Designing a nanobody against a MazEF toxin

The target is the mRNA-degrading endonuclease toxin of a MazEF toxin-antitoxin module from Actinomycetes, or possibly one domain of it.

Target sequence: MTKFARGQVWRADVPFNDEPAAGKYRPVVVIGISKFGNDEDGVLLVVPVTSFGDGGSPRNGDVVIDDHSQAGLKGRSWARARRLWGLSPRALDAQKGSTGTVSPEVMSAILTEVEKLF

Starting nanobody, numbered sequentially rather than by an antibody scheme: EVQLVESGGGLVQPGGSLRLSCAASGVTFDLSRTGWFRQAPGKGREFVATHLSILPLVRTNYADSVKGRFTISRDNAGNSVYLQMNSLRAEDTAVYYCLFKVLRIAGPATVLDYWGQGTQVTVSS

This is the structural model for those sequences.
């Protein structure tokens, strides 16, 4: 049974190297899961999200999330699409499920920026 | 550790075909860029073809000199990449190298380049 899907928003401990994180956890958008050999857990690939209300601002490569209620976010936010982060899926075990899902348009924009890392 | 094994090179007549293979061992990646580069004697390494997979998004790109003749593909199981080379010309003679750009996952994701050792393609009468 697949717990994670691309576009889902979860909360995870993912620091920004150049910005203080608000609280212990922040929203992340799931990009996918990458497996190592036959490890069934794999590595969950995410990009971090920050609310405009938490300070900071979007930079080149960041994607604004205007449809924030669908994503389970309190207000307008942005995803730092080029700050991919790998997590153990077990780091999210305490959560009952995702808080929401970004729109297909936002997800497409995130993937476009992620591809530029390669 | 990622290891790349190239195969399929050899001697072929002009107009002939070869299929190069590159197998990555030990790891499967759903998010990667793979590609082929070549190096002729006395020249630098030049781009041939690339395949980007961010499933379901797939993008391929080719050098102008090979468009319409070469096709890059990747098997559905994930760890092998192919270059089908048709209508070969003498100017295609080179050592062909595969490249995998893969994520190193240790908190922040970092893109790492892995190169094969190369396989010789010689197009001659």
């Amino acid at each position: 049974m697949t717990k994670f899907a691309r576009g889902q928003v979860w909360r995870a401990d993912v620091p920004f190297n150049d910005e203080p994180a608000a609280g212990k956890y922040r929203p992340v958008v799931v990009i996918g899961i990458s497996k190592f050999g036959n490890d069934e857990d794999g590595v969950l690939l995410v990009v971090p999200v920050t609310s405009f209300g938490d300070g900071g601002s979007p930079r080149n490569g960041d994607v604004v999330i205007d449809d924030h209620s669908q994503a389970g976010l309190k207000g307008r936010s942005w995803a730092r699409a080029r700050r991919l982060w790998g997590l153990s899926p077990r780091a999210l075990d305490a959560q009952k499920g995702s808080t929401g899902t970004v729109s297909p348009e936002v997800m497409s924009a995130i993937l476009t920026e992620v591809e530029k890392l390669f | 550790e990622v290891q790349l094994v190239e195969s399929g090179g050899g001697l072929v007549q002009p107009g002939g075909s070869l299929r190069l293979s590159c197998a990555a061992s030990g790891v499967t990646f759903d998010l990667s860029r793979t590609g082929w580069f070549r190096q002729a004697p006395g020249k630098g390494r030049e781009f041939v073809a690339t395949h980007l997979s961010i499933l379901p998004l797939v993008r391929t790109n080719y050098a102008d000199s090979v468009k319409g003749r070469f096709t890059i593909s990747r098997d559905n199981a994930g760890n092998s990449v192919y270059l089908q080379m048709n209508s070969l010309r003498a100017e295609d003679t080179a050592v062909y190298y595969c490249l995998f750009k893969v994520l190193r996952i240790a908190g922040p994701a970092t893109v790492l380049d892995y190169w094969g050792q190369g396989t010789q393609v010689t197009v001659s009468s």

However plausible they seem, all structures and binding effects here are computed predictions, not measurements.

Round 1. The binder's L31, in CDR1, rests against the target's last residue, F118. What does the swap L31->F do to the starting design, our first baseline? Prediction: The effect is large and positive. The phenylalanine keeps F118 and also reaches the target's I31, S34 and L45, while the binder's D30 gains a hydrogen bond to S34 and its I54 meets target V114. The larger ring probably fills a mostly hydrophobic space that leucine leaves open. This design becomes the baseline.

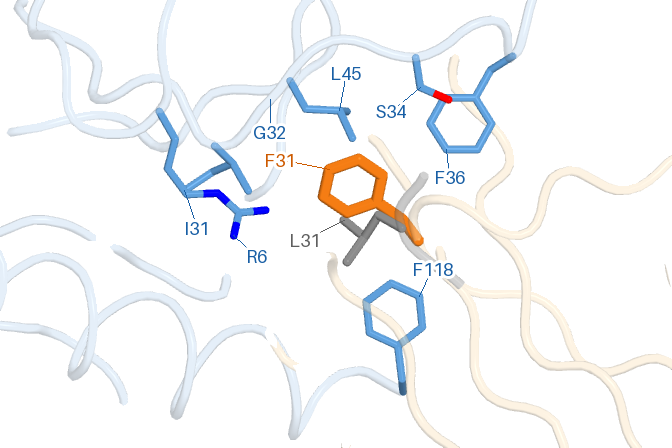
L31->F, with the old side chain in gray, the new one in orange and target residues, including I31, S34, L45 and F118, in blue. These views use one predicted model apiece and draw its polar contacts as dashes; the description keeps to bonds found in a majority of the models.

Round 2. In CDR3, the binder's I105 lies against target F36, V43, L45 and G86. How does I105->L, an exchange of isomers, fare? Prediction: The effect is negative. Leucine holds V43 and L45 but gives up F36 and G86, and the binder's D30 loses its hydrogen bond to target S34. Shape seems to matter here as well as hydrophobicity, since leucine branches farther from the backbone. The baseline keeps I105.

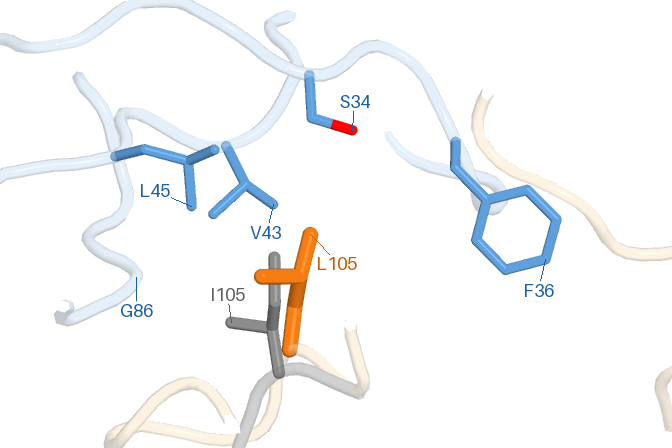
I105->L beside target F36, V43, L45 and G86.

Round 3. The binder's L57, in CDR2, touches target L111 and E115. Its I105 covers the patch around target V43, and its A109, in CDR3, packs and pairs backbones with target L84. What follows from L57->E, I105->M and A109->T together? Prediction: A strongly negative effect results, and the swaps are dropped. E57 only grazes target R6 and L111. M105 contacts S34, F36, V43 and L45, while T109 hydrogen-bonds to the L84 backbone and adds W85. The binder's I54 and V111 both leave F118. Repulsion between E57 and target E115 is plausible, but no single swap can be blamed.

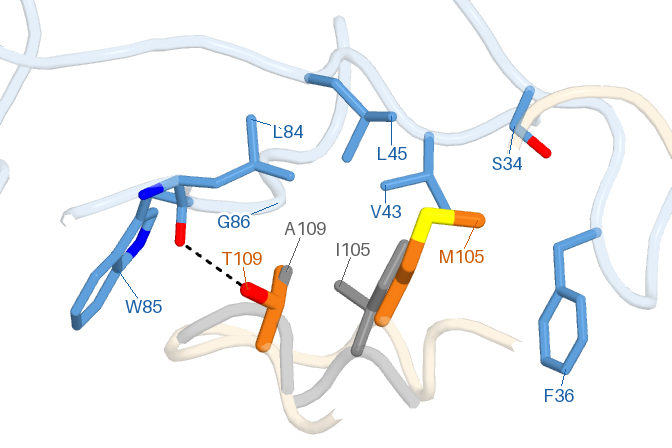
I105->M and A109->T near target F36, V43, L45, L84 and W85.

Round 4. The binder's I54, in CDR2, sits on V114 and E115 of a target helix and on F118 just beyond. What happens when I54->G removes its side chain? Prediction: The effect is heavily negative, and the binder no longer docks in a reliable position. Glycine offers no side chain to bury and makes the loop more flexible, either of which could explain the loss. The baseline stands.

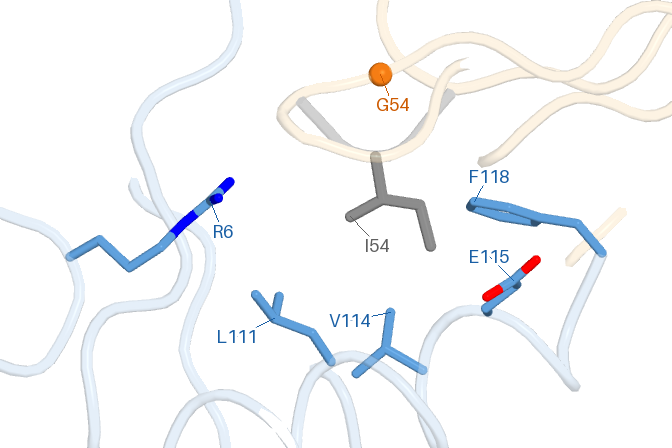
I54->G opposite target V114, E115 and F118.

Round 5. In CDR1, the binder's T28 leans on target F36. Does T28->S, which removes a methyl group, make a difference? Prediction: The effect is neutral. Serine still touches F36, although the hydrogen bond from binder D30 to target S34 disappears. Neither that bond nor the methyl appears essential. The baseline is unchanged.

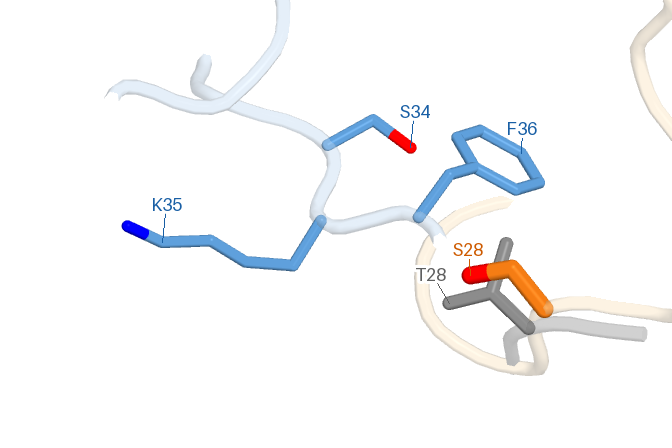
T28->S alongside target S34, K35 and F36.

Round 6. The binder's R33, in CDR1, lies against target F118 and hydrogen-bonds to its backbone. What comes of R33->H? Prediction: The effect is sharply negative, with no trustworthy arrangement of the complex. Histidine can donate a hydrogen bond, but it is shorter and usually uncharged, so it probably cannot reproduce arginine's hold on the end of the target chain. R33 stays.

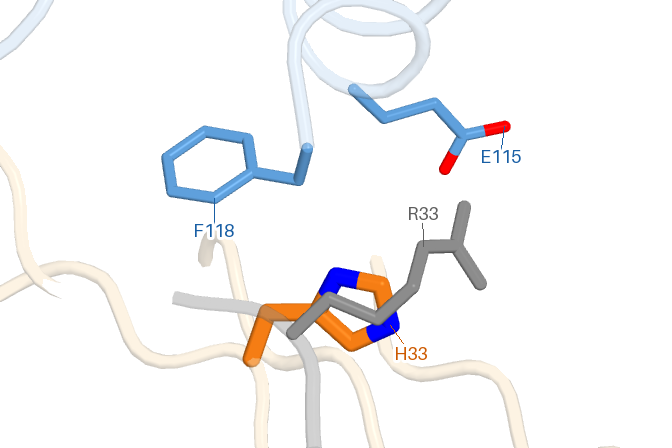
R33->H near target E115 and F118.

Round 7. The binder's L52, in CDR2, contacts target E115 and F118. How does the design respond to L52->G? Prediction: Here the effect is negative. Glycine hardly reaches E115 and loses F118. The binder's R33 gains a salt bridge to E115, while its T28 and D30 lose packing against target F36 and S34. The added charge pair apparently cannot make up for the missing hydrophobic cover, and the swap is discarded.

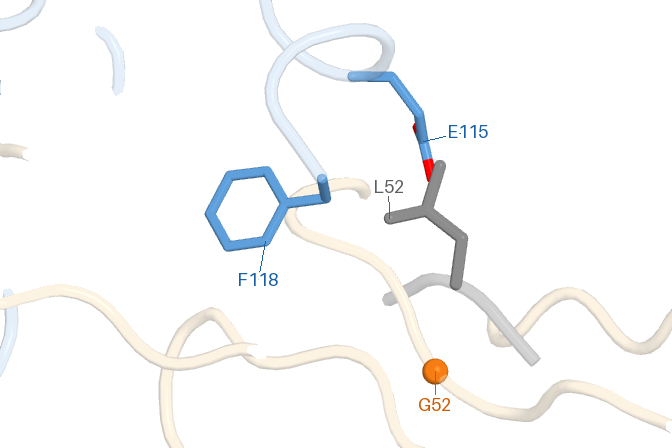
L52->G facing target E115 and F118.

Round 8. The binder's R33 meets target F118 through both packing and a backbone hydrogen bond. What does R33->I, a branched hydrophobic replacement, bring? Prediction: It brings a large negative effect, and the binding position becomes uncertain. Isoleucine has no side-chain donor and far less reach. Together with the histidine result, this suggests a need for length and polarity. The baseline holds.

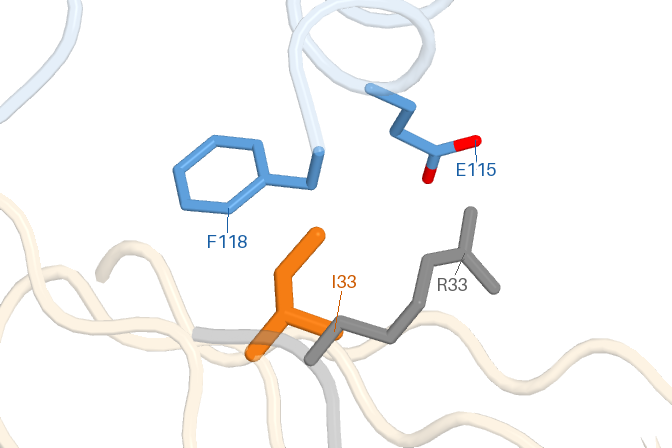
R33->I with target E115 and F118.

Round 9. In the binder's CDR2, L57 touches target L111 and E115, and R59 forms a salt bridge with E115. In CDR3, P108 rests on target W85. What is the result of L57->K, R59->Y and P108->Y together? Prediction: The combined effect is strongly negative, leaving no dependable model of the interface. Tyrosine cannot keep the R59 salt bridge, and replacing proline may loosen CDR3. Lysine's contribution cannot be separated from theirs. None is carried forward.

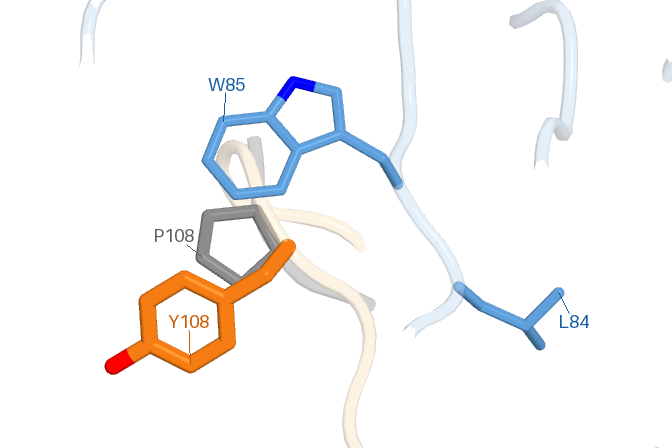
P108->Y beside target L84 and W85.

Round 10. The binder's T28 still touches target F36. What does adding a charge with T28->D do? Prediction: There is essentially no net effect. Aspartate gives up F36 but hydrogen-bonds to target S34 and the backbone of K35. Meanwhile the binder's D30 lets go of S34, and its I105 of F36. Gains and losses seem to cancel, and the baseline retains T28.

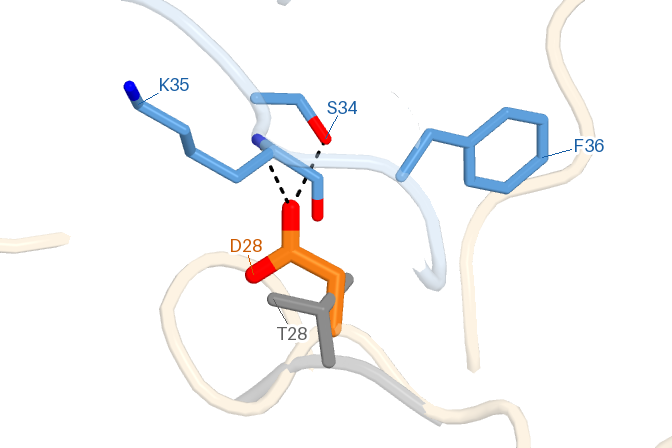
T28->D next to target S34, K35 and F36.

Round 11. The binder's R33 lies on the aromatic F118 of the target and bonds to its backbone. How does R33->F, which supplies a ring of its own, perform? Prediction: The effect is negative by a wide margin. Phenylalanine contacts F118, but the hydrogen bond is gone, and the binder's T28 and D30 lose target F36 and S34. Packing alone seems insufficient: all the replacements so far point to arginine's long, charged hydrogen-bond donor. R33 remains.

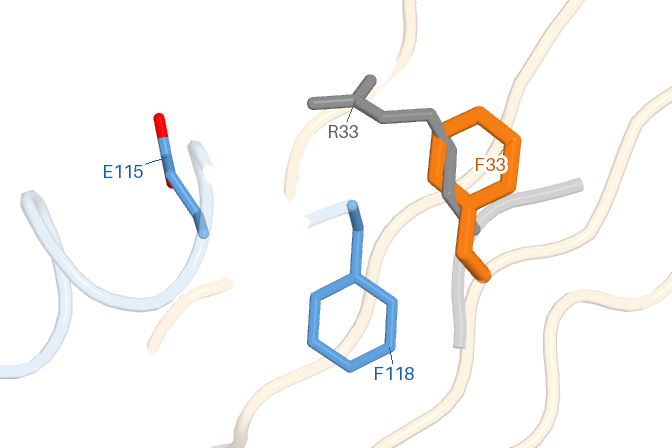
R33->F in the vicinity of target E115 and F118.

Round 12. The binder's I105 covers target F36, V43, L45 and G86. What about I105->R? Prediction: A large negative effect follows. Arginine merely brushes F36, the binder's T28 loses that residue, and its D30 no longer bonds to target S34. A charged group is probably too costly to bury on this hydrophobic patch. The baseline is kept.

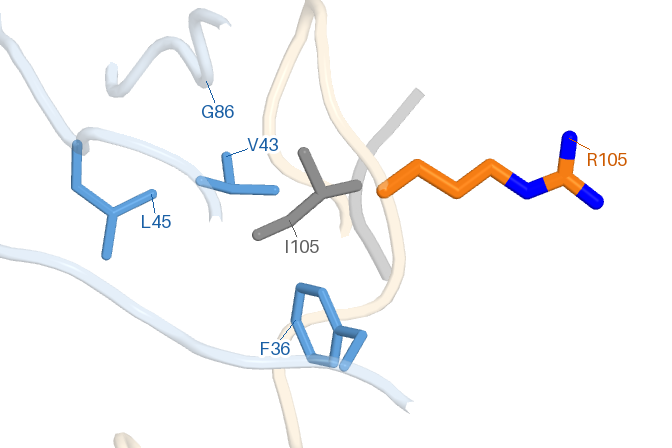
I105->R by target F36, V43, L45 and G86.

Round 13. The binder's G26, in CDR1, has no consistent target contact, its T28 touches target F36, and its L57 touches L111 and E115. How do G26->I, T28->D and L57->R fare together? Prediction: Their joint effect is positive. I26 settles on F36, and D28 contacts F36 and hydrogen-bonds to S34 and the K35 backbone. R57 keeps L111, hydrogen-bonds to target S108 and T112, and forms a salt bridge with E115. The binder's F31 adds target I33, while D30 loses S34 and I105 loses F36. Since T28->D alone is neutral, the gain likely involves I26 covering F36, R57 matching the helix's polar groups, or both. All three enter the baseline.

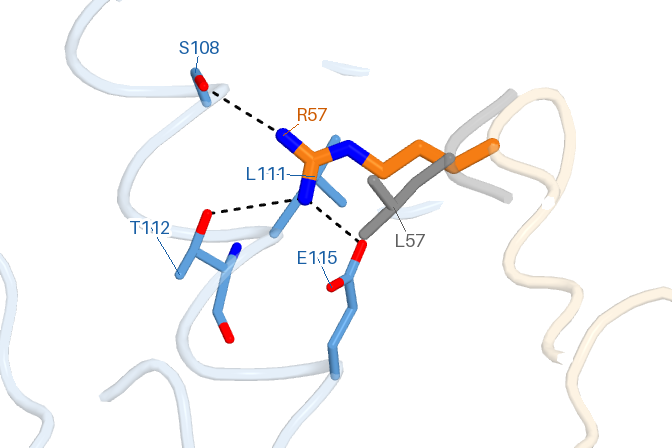
L57->R along target S108, L111, T112 and E115.

Round 14. The binder's P56, in CDR2, only skims target R6. What does P56->D change? Prediction: Overall, the effect is neutral. Aspartate makes a salt bridge with R6, but the binder's L55 loses its backbone hydrogen bond to R6, and R57 its bond to target S108. The charge pair may simply be offset by small shifts in the loop. The baseline keeps P56.

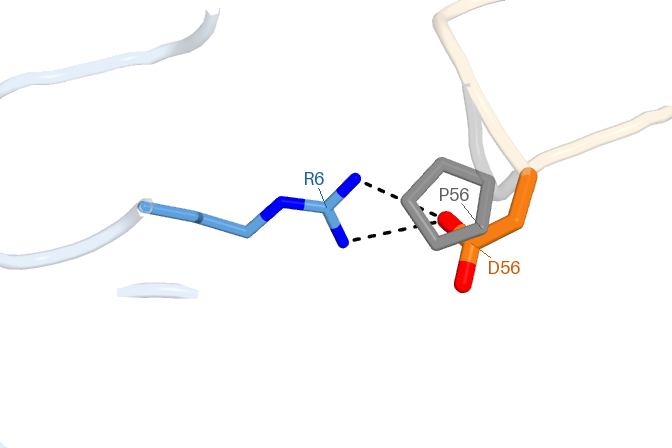
P56->D near target R6.

Round 15. In the current baseline, the binder's I54 contacts only target F118. What is the effect of I54->V, which is one carbon smaller? Prediction: It is positive. Valine touches both E115 and F118, and the binder's P56 now rests on target R6, although its F31 loses target I33. Given the glycine result, this site seems to need a hydrophobic side chain, with a compact one perhaps seating CDR2 better. V54 joins the baseline.

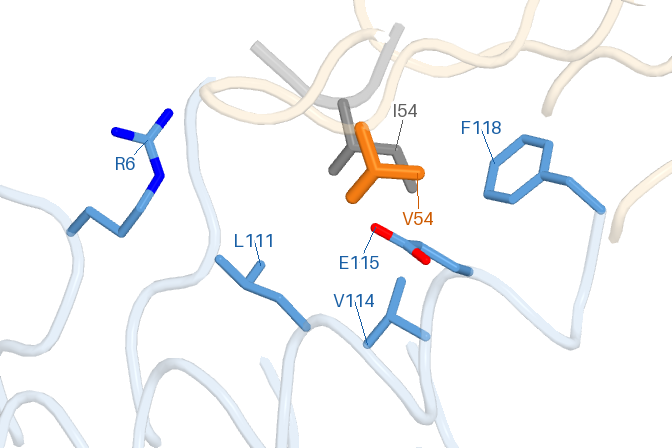
I54->V among target R6, V114, E115 and F118.

Round 16. The binder's V27, in CDR1, makes only glancing contact with target F36. Does V27->I matter? Prediction: No appreciable effect emerges. Isoleucine finds no lasting contact with the target, so its extra carbon probably adds nothing to the interface. The baseline retains V27.

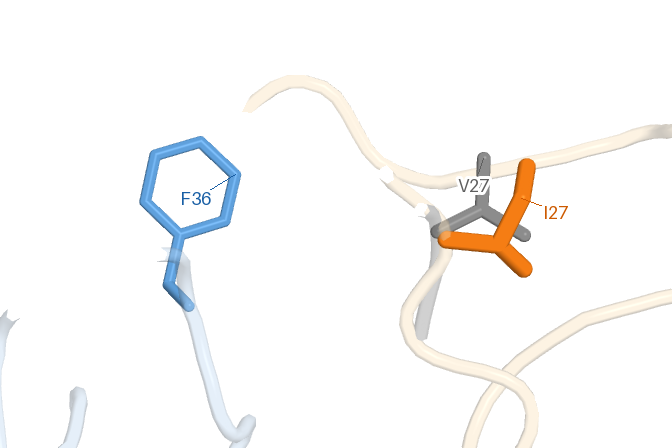
V27->I near target F36.

Round 17. The binder's D28 hydrogen-bonds to target S34, its I105 lies on V43 and L45, and its G107, in CDR3, pairs backbones with target G86. What do D28->F, I105->P and G107->K do together? Prediction: The effect is large and negative. F28 trades S34 for F36, P105 touches F36 and V43 but not L45, and K107 contacts W85 without the G86 pairing. Elsewhere the binder's I26 gains target G37 and its F31 gains target I31 and V114, while P56 leaves R6. Disrupted CDR3 geometry is a plausible cause, though the swaps are not tested separately. All are dropped.

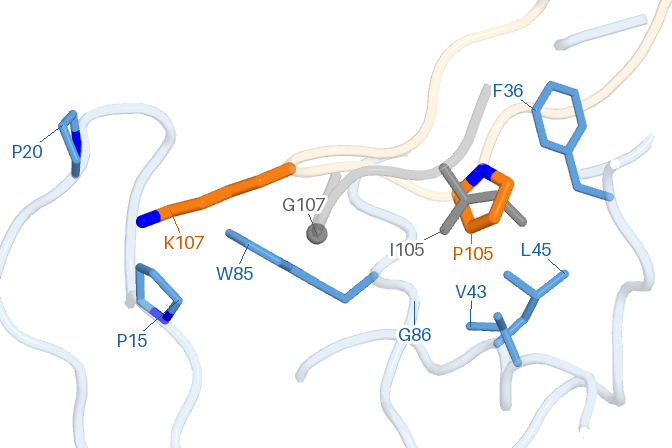
I105->P and G107->K around target F36, V43, L45, W85 and G86.

The best design is the baseline from round 15, carrying G26->I, T28->D, L31->F, I54->V and L57->R. Its predicted binding is far better than the starting design's, and its interface is modelled with confidence.

Final sequence: EVQLVESGGGLVQPGGSLRLSCAASIVDFDFSRTGWFRQAPGKGREFVATHLSVLPRVRTNYADSVKGRFTISRDNAGNSVYLQMNSLRAEDTAVYYCLFKVLRIAGPATVLDYWGQGTQVTVSS

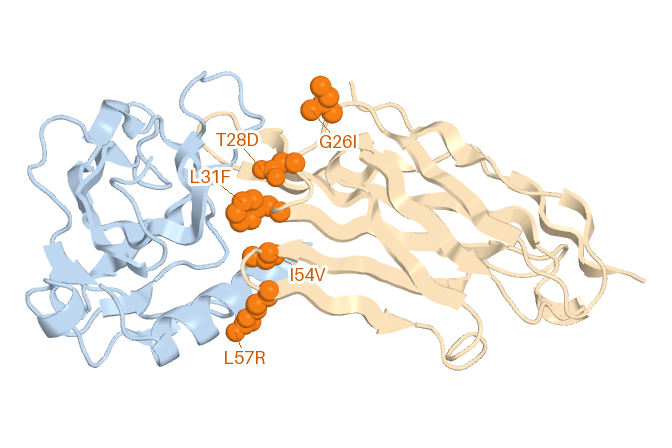
The final complex, with the target in pale blue, the binder in pale orange and side chains that differ from the start as orange spheres.

The predictions favor a binder that surrounds target F118 and covers the hydrophobic patch at V43 and L45. On the binder, that means arginine at 33 to bond to the F118 backbone, leucine at 52, a compact valine at 54, phenylalanine at 31 reaching L45, and isoleucine at 105. The binder's K101, L103 and V111 also contact F118, though they are never varied.

With less certainty, because the evidence comes from combined swaps, the predictions favor arginines at binder positions 57 and 59 facing target E115, a hydrophobic residue at 26 on target F36, and an intact G107, P108 and A109 against target L84 to G86. Binder position 28 accepts threonine, serine or aspartate, and the swaps tried at 27 and 56 make little difference. The predictions argue against replacing the binder's R33, cutting 52 or 54 back to glycine, and placing leucine or, especially, arginine at 105.